Designing a minibinder against DinB

The target is the damage-inducible protein DinB from Chloroflexota, or possibly one domain of it.

Target sequence: MSHLPSIKDPSTMHKTELLSLYAYNRWANDRIRQAAQQLSTAQLLAPAPVSFGSLRGTLVHIVLAEWLWRMRCQEAISPRSFFSEEQFPTFEALQAYWHEEEEAMHAFLVGLDEEALQRDVHYTNTQGVPFETPLWQILFHIVNHGTQFRAEAAVVLSGYGHSPGDLDYIVFVREGHE

Starting binder sequence: DDEKEELKEFMEYLENIIDELAELIEDTDDDDMRAMLSRLLARVMKIYQKVLAKYEKVDDDDDDDDD

Predicted complex (target, then binder):
């Protein structure tokens, strides 16, 4: 029967699953931010053996990547200019910016239809190399990228005695699914 | 041209505001004022990013002047 839905394709992600994944992303980011709020400014800025040099640098990288990919997907723009970590003078300023970005991402996702998720996004990387990637794969990448750098942040936070706790997706599912 | 230059001028104005807000946040002892300034900075940064997106879209439509 040619009318059988193609939703059995294991590479297909539906809008409902995507919205749940992004609810997880906000939950995980909030756990990280709650832990980081307990640190002094000196601890946030201290050099650490992580990809972006410090805890604050790691957190800024997470949120600017969320913004960067939203711009590529929503606006078809590949930004070449980024805010530096020093333009977030306090952790409170970084939190305020991050909440604004999370609201913008949520509004973007709510407005998507199912067909948009399979459509290729055309973008360039920061070196100008062109790519095309299905939207759903990019949206999954954003959360997976966040998981990588939340793990780096969590190691630094735990070293200061302020672990964010378990950030496993299954913990999110058990605790707060409505 | 004129739209591109107007966007660039507006971006420079917003950059100055962002820098001034950052200095005020660093200098403010009042917790309520600092929270308000932090929300304002976040809003101005988001406006800047929207203007930047428009600027880069206009810039991409121009001919390359390398040749």
């Amino acid at each position: 029967m040619s009318h059988l839905p193609s939703i059995k394709d294991p590479s297909t992600m539906h809008k409902t699953e995507l919205l749940s994944l992004y609810a997880y992303n906000r939950w995980a980011n909030d756990r990280i931010r709650q832990a980081a709020q307990q640190l002094s400014t000196a601890q946030l800025l201290a050099p650490a053996p992580v990809s972006f040099g410090s805890l604050r640098g790691t957190l800024v990288h997470i949120v600017l990547a969320e913004w960067l990919w939203r711009m590529r997907c929503q606006e078809a723009i590949s930004p070449r200019s980024f805010f530096s970590e020093e333009q977030f003078p306090t952790f409170e300023a970084l939190q305020a910016y991050w909440h604004e970005e999370e609201e913008a991402m949520h509004a973007f996702l709510v407005g998507l239809d199912e067909e948009a998720l399979q459509r290729d996004v055309h973008y360039t990387n920061t070196q100008g190399v062109p790519f095309e990637t299905p939207l759903w794969q990019i949206l999954f990448h954003i959360v997976n990228h966040g998981t990588q750098f939340r793990a780096e942040a969590a190691v630094v936070l735990s070293g200061y005695g302020h672990s964010p706790g378990d950030l496993d997706y299954i913990v999110f599912v058990r605790e707060g699914h409505e | 041209d004129d739209e591109k230059e107007e966007l660039k001028e507006f971006m420079e104005y917003l950059e100055n505001i962002i820098d001034e807000l950052a200095e005020l946040i660093e200098d403010t002892d009042d917790d309520d004022m600092r929270a308000m300034l932090s929300r304002l900075l976040a809003r101005v940064m988001k406006i800047y990013q929207k203007v930047l997106a428009k600027y880069e879209k206009v810039d991409d439509d121009d001919d390359d002047d390398d040749d």

Every structure here is a computer model, and every effect on binding is predicted from those models rather than measured.

What happens if the first round makes the change S38E in the binder's second helix? It is predicted to be very harmful. Ser38 rests against the target's Glu92, and with glutamate in its place the binder can no longer be positioned reliably on the target. A plausible reason is that a longer, negatively charged side chain both crowds and repels Glu92. The starting design remains the baseline.

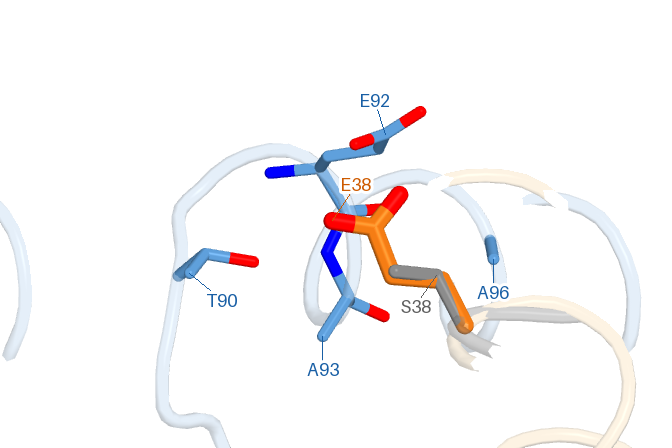
S38E is overlaid on the earlier design's pose near target Thr90, Glu92, Ala93 and Ala96, with the old side chain gray, the new one orange and the target's residues blue. Only one of the repeated predictions is pictured each time, with dashes for its possible hydrogen bonds; some don't hold up in repeat predictions, and the text doesn't count them.

How about a neutral side chain at the same place, S38N? This variant is a poorer predicted binder. Asparagine still lies against Glu92, and binder Glu56 picks up target Ser81, but the first helix suffers: Ile18 leaves target Phe83, while Ile25 and Glu26 leave target Pro89. Since both replacements are larger than serine, space here is probably limited, with negative charge an added burden. Serine stays.

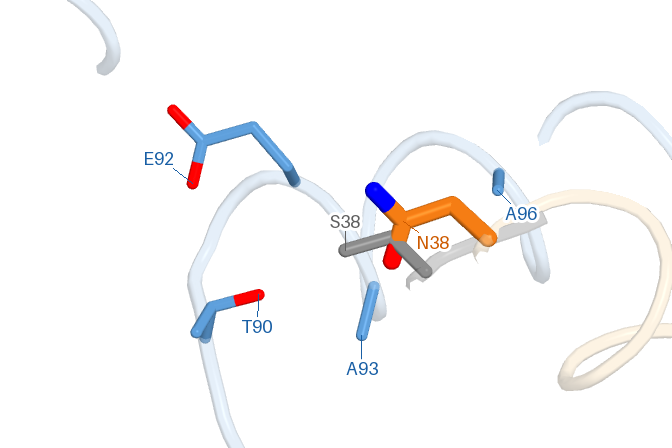
S38N is shown with target Thr90, Glu92, Ala93 and Ala96.

Can one hydrophobic residue stand in for another, as in M45I? The change is predicted to diminish binding sharply. Met45, in the second helix, nestles among the target's Phe83, Gln87, Phe88 and Tyr97. Isoleucine keeps the aromatic partners but no longer reaches Gln87. Shorter and branched near the backbone, it presumably fills this space less well than flexible methionine, which is retained.

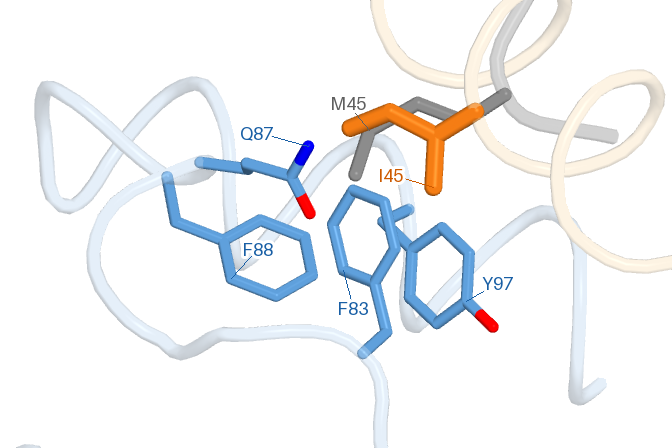
M45I is shown with target Phe83, Gln87, Phe88 and Tyr97.

What does D59F do in the loop after the binder's second helix? It is predicted to be harmful, and the baseline keeps aspartate. Neither side chain makes a lasting contact with the target, so the contacts leave this result unexplained.

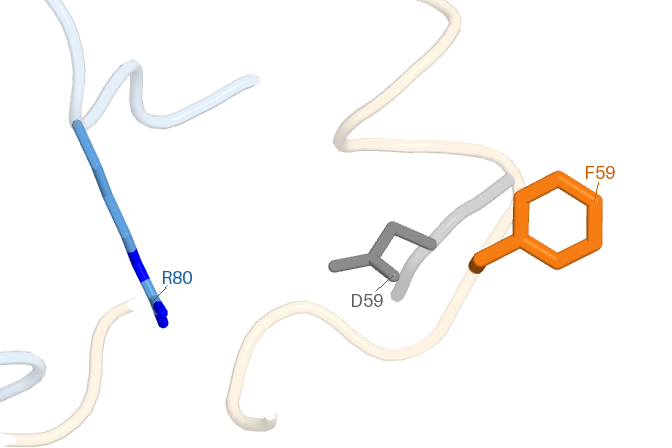
D59F is shown with target Arg80.

And A53I, toward the end of the second helix? This change is predicted to boost binding greatly. Alanine touches only the target's Ile77, whereas isoleucine also reaches Met71 and Glu75. The larger hydrophobic side chain seems to cover surface that alanine leaves open. Elsewhere, binder Ile18 meets target Gln87, Asp19 hydrogen-bonds to that same residue, and Gln49 gains a hydrogen bond to target Trp67. In exchange, binder Leu41 leaves Pro89, Arg43 loses its salt bridge to Glu100, and Glu56 loses its hydrogen bond to the Arg80 backbone. The A53I design becomes the baseline.

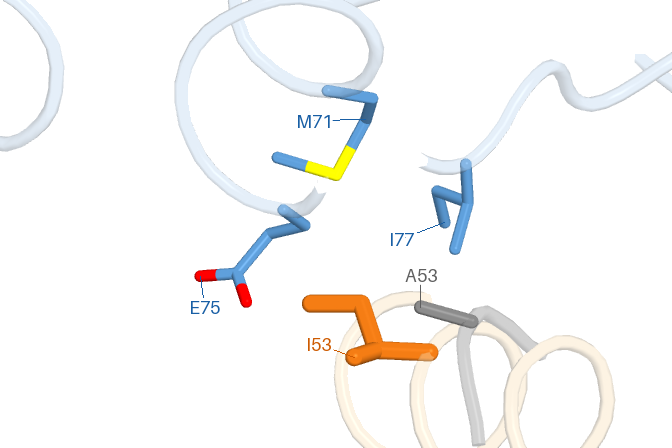
A53I is shown with target Met71, Glu75 and Ile77.

Back in the loop, what comes of D59E? It is predicted to be harmless, with no real gain either. Glutamate preserves the negative charge and, like aspartate, has no consistent partner on the target. The salt bridge from binder Arg43 to target Glu100 returns without an evident benefit. The change is not carried forward.

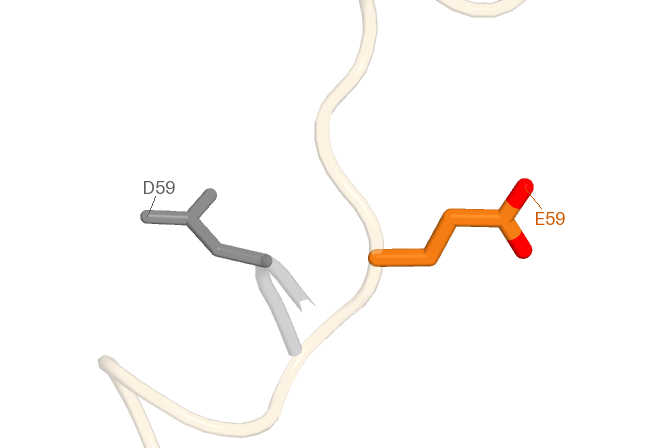
D59E is shown with no target residue near enough to be drawn.

How does the first helix respond to I25Y? The result is a much poorer predicted binder. Ile25 sits against the target's Pro89, but tyrosine lies against Thr90 instead. Binder Glu26 also comes off Pro89 and Arg34 loses its salt bridge with target Glu92, although Leu41 regains Pro89. A compact aliphatic side chain apparently suits the proline ring better than a long aromatic one, and isoleucine stays.

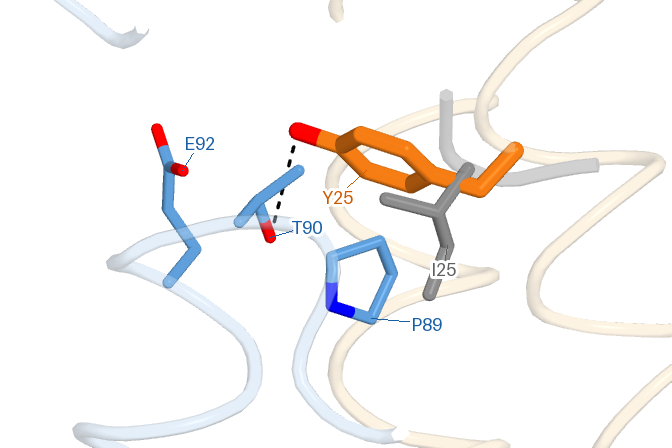
I25Y is shown with target Pro89, Thr90 and Glu92.

What would A42L do in the middle of the second helix? Predicted binding is about the same. Leucine keeps alanine's contacts with target Ala96 and Tyr97 and extends to Glu100, while binder Leu41 recovers Pro89 and Arg43 pairs with Glu100. However, binder Arg34 and Ser38 lose their hold on Glu92, and Met45 loses Tyr97. The extra bulk seems to trade some contacts for others, so the baseline keeps alanine.

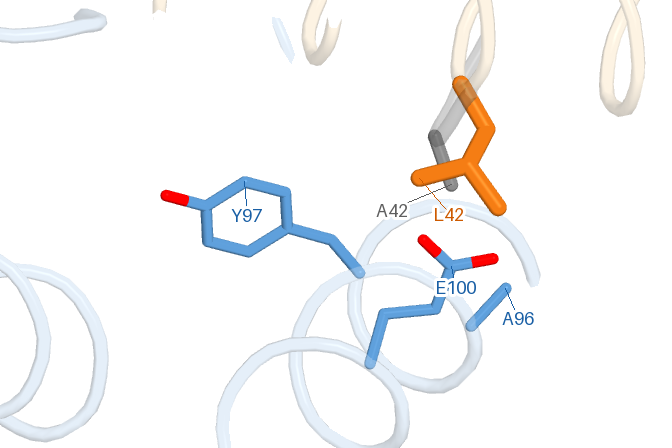
A42L is shown with target Ala96, Tyr97 and Glu100.

What if the binder offers an aromatic ring to the target's aromatic cluster, through M45Y? That is predicted to be very harmful. Tyrosine still lies against Phe83, Phe88 and Tyr97, and it replaces methionine's packing on Gln87 with a hydrogen bond to that residue's backbone. Meanwhile binder Ile18 loses Phe83 and Gln87, and Asp19 loses its hydrogen bond to Gln87, as though the rigid ring were nudging the first helix away. Together with M45I, this suggests a site that favors a slender, adaptable chain. Met45 remains.

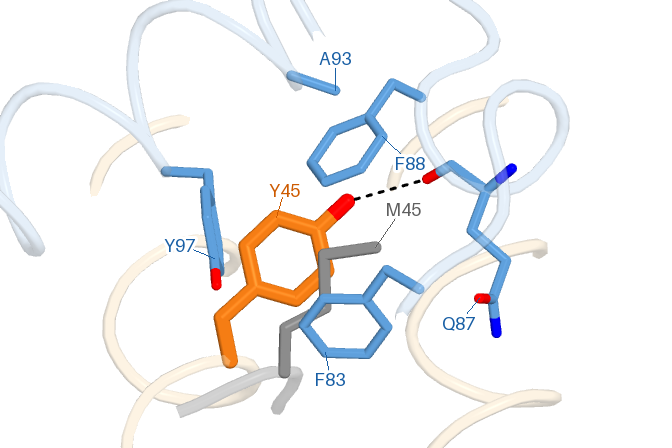
M45Y is shown with target Phe83, Gln87, Phe88, Ala93 and Tyr97.

Does reversing a charge in the first helix, with E26K, make a difference? It is predicted to be harmless but no help. Lysine leans on target Pro89 just as glutamate does, and binder Arg43 again pairs with target Glu100. Proline has no charge, and either side chain can offer it a stretch of hydrocarbon, which may explain the indifference. The baseline is unchanged.

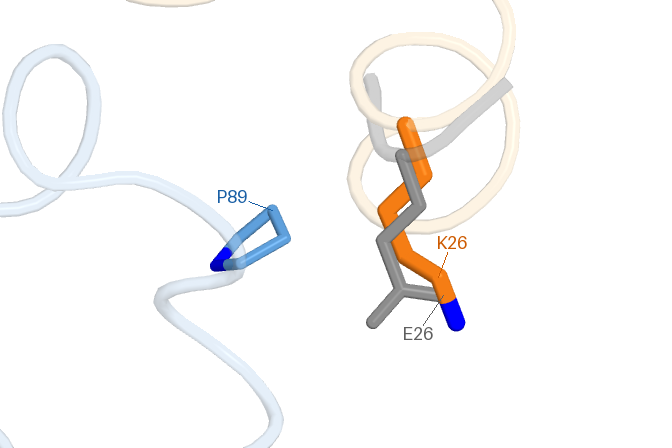
E26K is shown with target Pro89.

What follows from trimming a carbon off position 53, with I53V? The variant is about as good a predicted binder as the baseline. Valine holds on to the target's Glu75 and Ile77 but gives up Met71, and the salt bridge between binder Arg43 and target Glu100 reappears. Reaching Met71 therefore looks dispensable, and the advantage over alanine more likely comes from a branched hydrophobic group against Glu75 and Ile77. Isoleucine is kept.

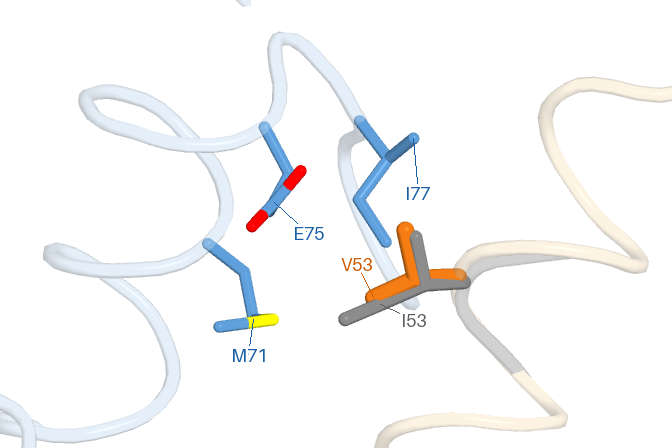
I53V is shown with target Met71, Glu75 and Ile77.

How does Q49F fare in the second helix? It is predicted to diminish binding greatly. Gln49 lies among the target's Trp67, Phe83 and Tyr97 and hydrogen-bonds to Trp67 and Tyr97. Phenylalanine touches the same rings but cannot make those bonds. Nearby, binder Lys46 shifts away from Arg70 and stops packing on Tyr97 and Glu100, forming a salt bridge with Glu100 instead. Tryptophan and tyrosine carry polar groups, and covering them without supplying a partner is probably costly. Glutamine stays.

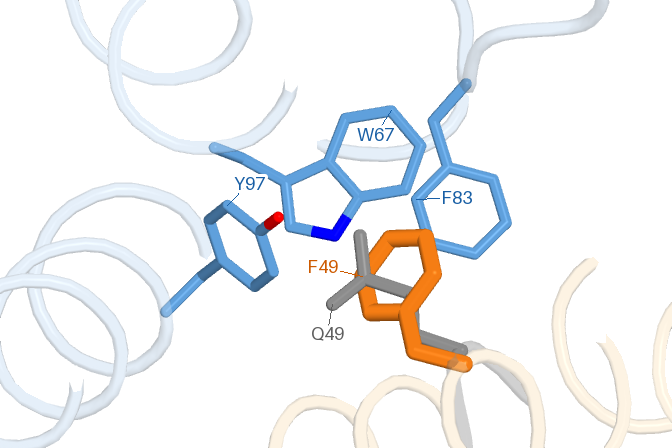
Q49F is shown with target Trp67, Phe83 and Tyr97.

What about removing a charge in the binder's third helix, with D60N? Predicted binding hardly moves. Aspartate has no persistent contact with the target, and asparagine only grazes Ala76 and Ile77. The position seems too peripheral for this swap to matter, and it is not adopted.

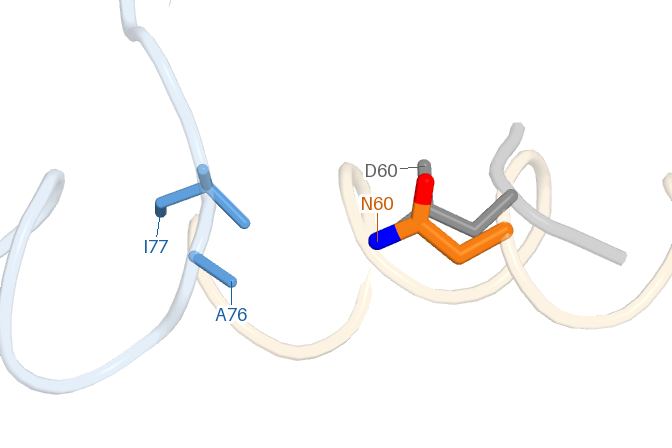
D60N is shown with target Ala76 and Ile77.

Returning to the first helix, what is the effect of D19H? The change is predicted to be harmless. Asp19 hydrogen-bonds to the target's Gln87, whereas histidine finds no regular partner. Binder Ile18 also loses Gln87 and Arg34 loses its salt bridge to Glu92, while Ser38 gains a hydrogen bond to target Thr90 and Leu41 meets Pro89. The Asp19 bond appears to be either minor or easily compensated. With nothing gained overall, the baseline stands.

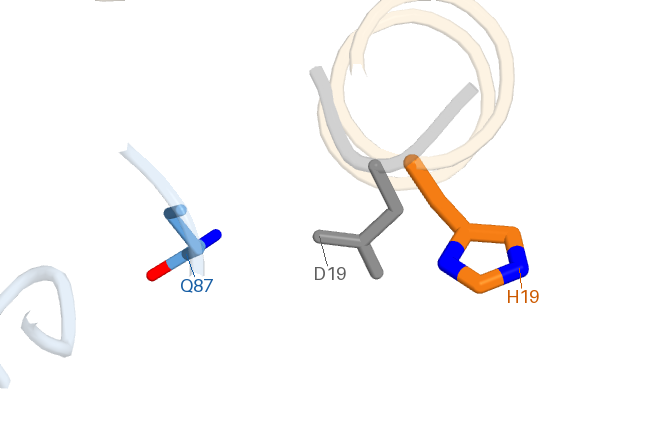
D19H is shown with target Gln87.

What happens when K46E reverses a charge in the second helix? This is a far poorer predicted binder. Lys46 lies along the target's Tyr97, Glu100 and Glu101 and forms a salt bridge with Glu101, though it also sits near the positive Arg70. With glutamate, the model finds no dependable arrangement of the complex. Any attraction to Arg70 is presumably outweighed by the lost salt bridge and by repulsion from the target's glutamates. Lysine is retained.

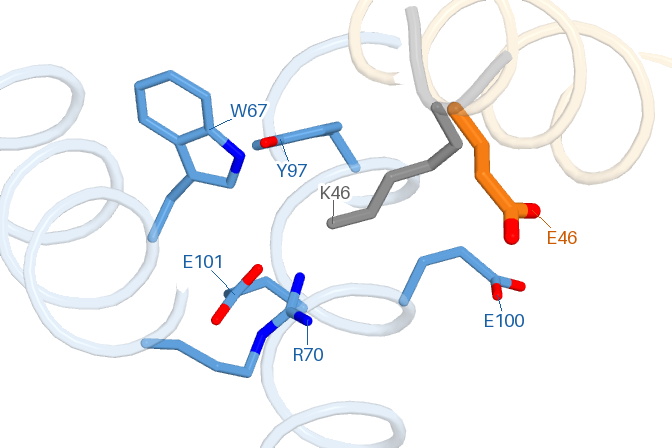
K46E is shown with target Trp67, Arg70, Tyr97, Glu100 and Glu101.

Does the same hold for R34Q, which removes a positive charge early in that helix? No, this change leaves predicted binding roughly where it is. Arg34 packs against target Glu92 and forms a salt bridge with it, while glutamine settles against Thr90. A salt bridge at the edge of an interface competes with water and may contribute little. The baseline keeps arginine.

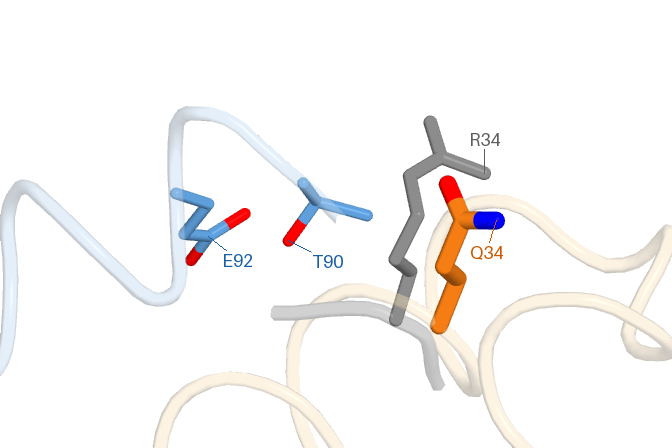
R34Q is shown with target Thr90 and Glu92.

And what does A22I do in the first helix? It is predicted to be helpful. In the baseline, Ala22 touches the target's Gln87 and Pro89, and isoleucine has the same partners, probably covering more of their surface. Around it, binder Leu41 regains Pro89, Arg34 rests on Thr90 and Ser38 hydrogen-bonds to Thr90. Binder Ile18 and Asp19 let go of Gln87, and Glu26 leaves Pro89. The change is carried forward.

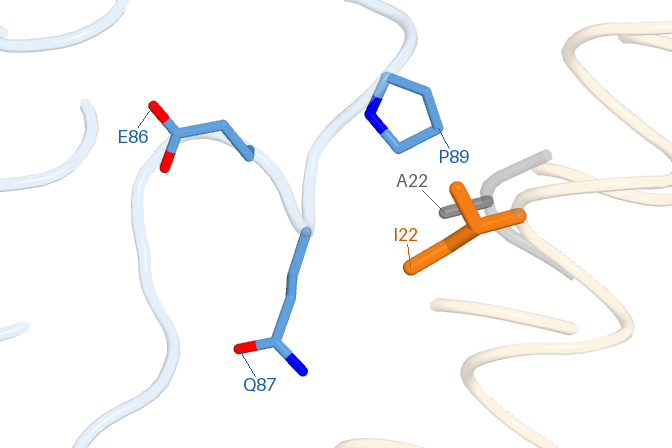
A22I is shown with target Glu86, Gln87 and Pro89.

The best design overall thus combines A53I and A22I. It is a far better predicted binder than the starting design, and its interface is modelled with confidence.

Final binder sequence: DDEKEELKEFMEYLENIIDELIELIEDTDDDDMRAMLSRLLARVMKIYQKVLIKYEKVDDDDDDDDD

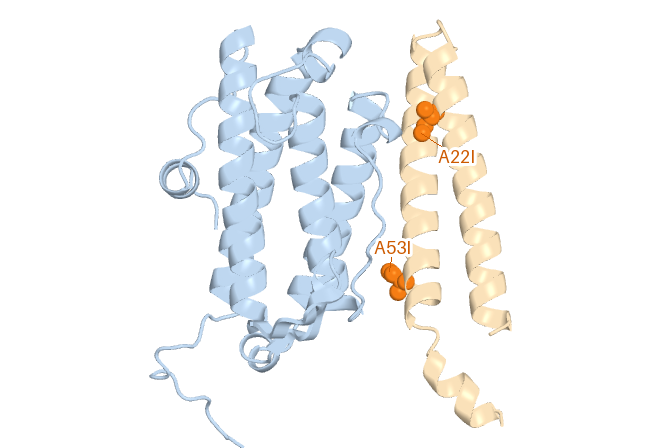
The whole final complex is shown with the target in pale blue, the binder in pale orange and the side chains that differ from the start as orange spheres.

So what does this target want from a binder? The predictions favor a helix laid across its aromatic patch, with flexible methionine at binder position 45 among Phe83, Phe88 and Tyr97, and glutamine at 49 to hydrogen-bond with Trp67 and Tyr97. On either side they favor branched hydrophobic residues: isoleucine or valine at 53 against target Glu75 and Ile77, isoleucine at 22 against Gln87 and Pro89, and isoleucine at 25 against Pro89. Facing the target's acidic residues, they favor lysine at 46 beside Glu101 and a small serine at 38 beside Glu92.

The predictions argue against negative charge at binder positions 38 and 46, asparagine at 38, isoleucine at 45, and the aromatic replacements tried at 25, 45, 49 and 59. Positions 19, 26, 34, 42 and 60 each tolerate the one change tried. Overall, the models favor filling out the small alanines at 22 and 53 while preserving the shape, hydrogen bonds and charge at the center of the interface.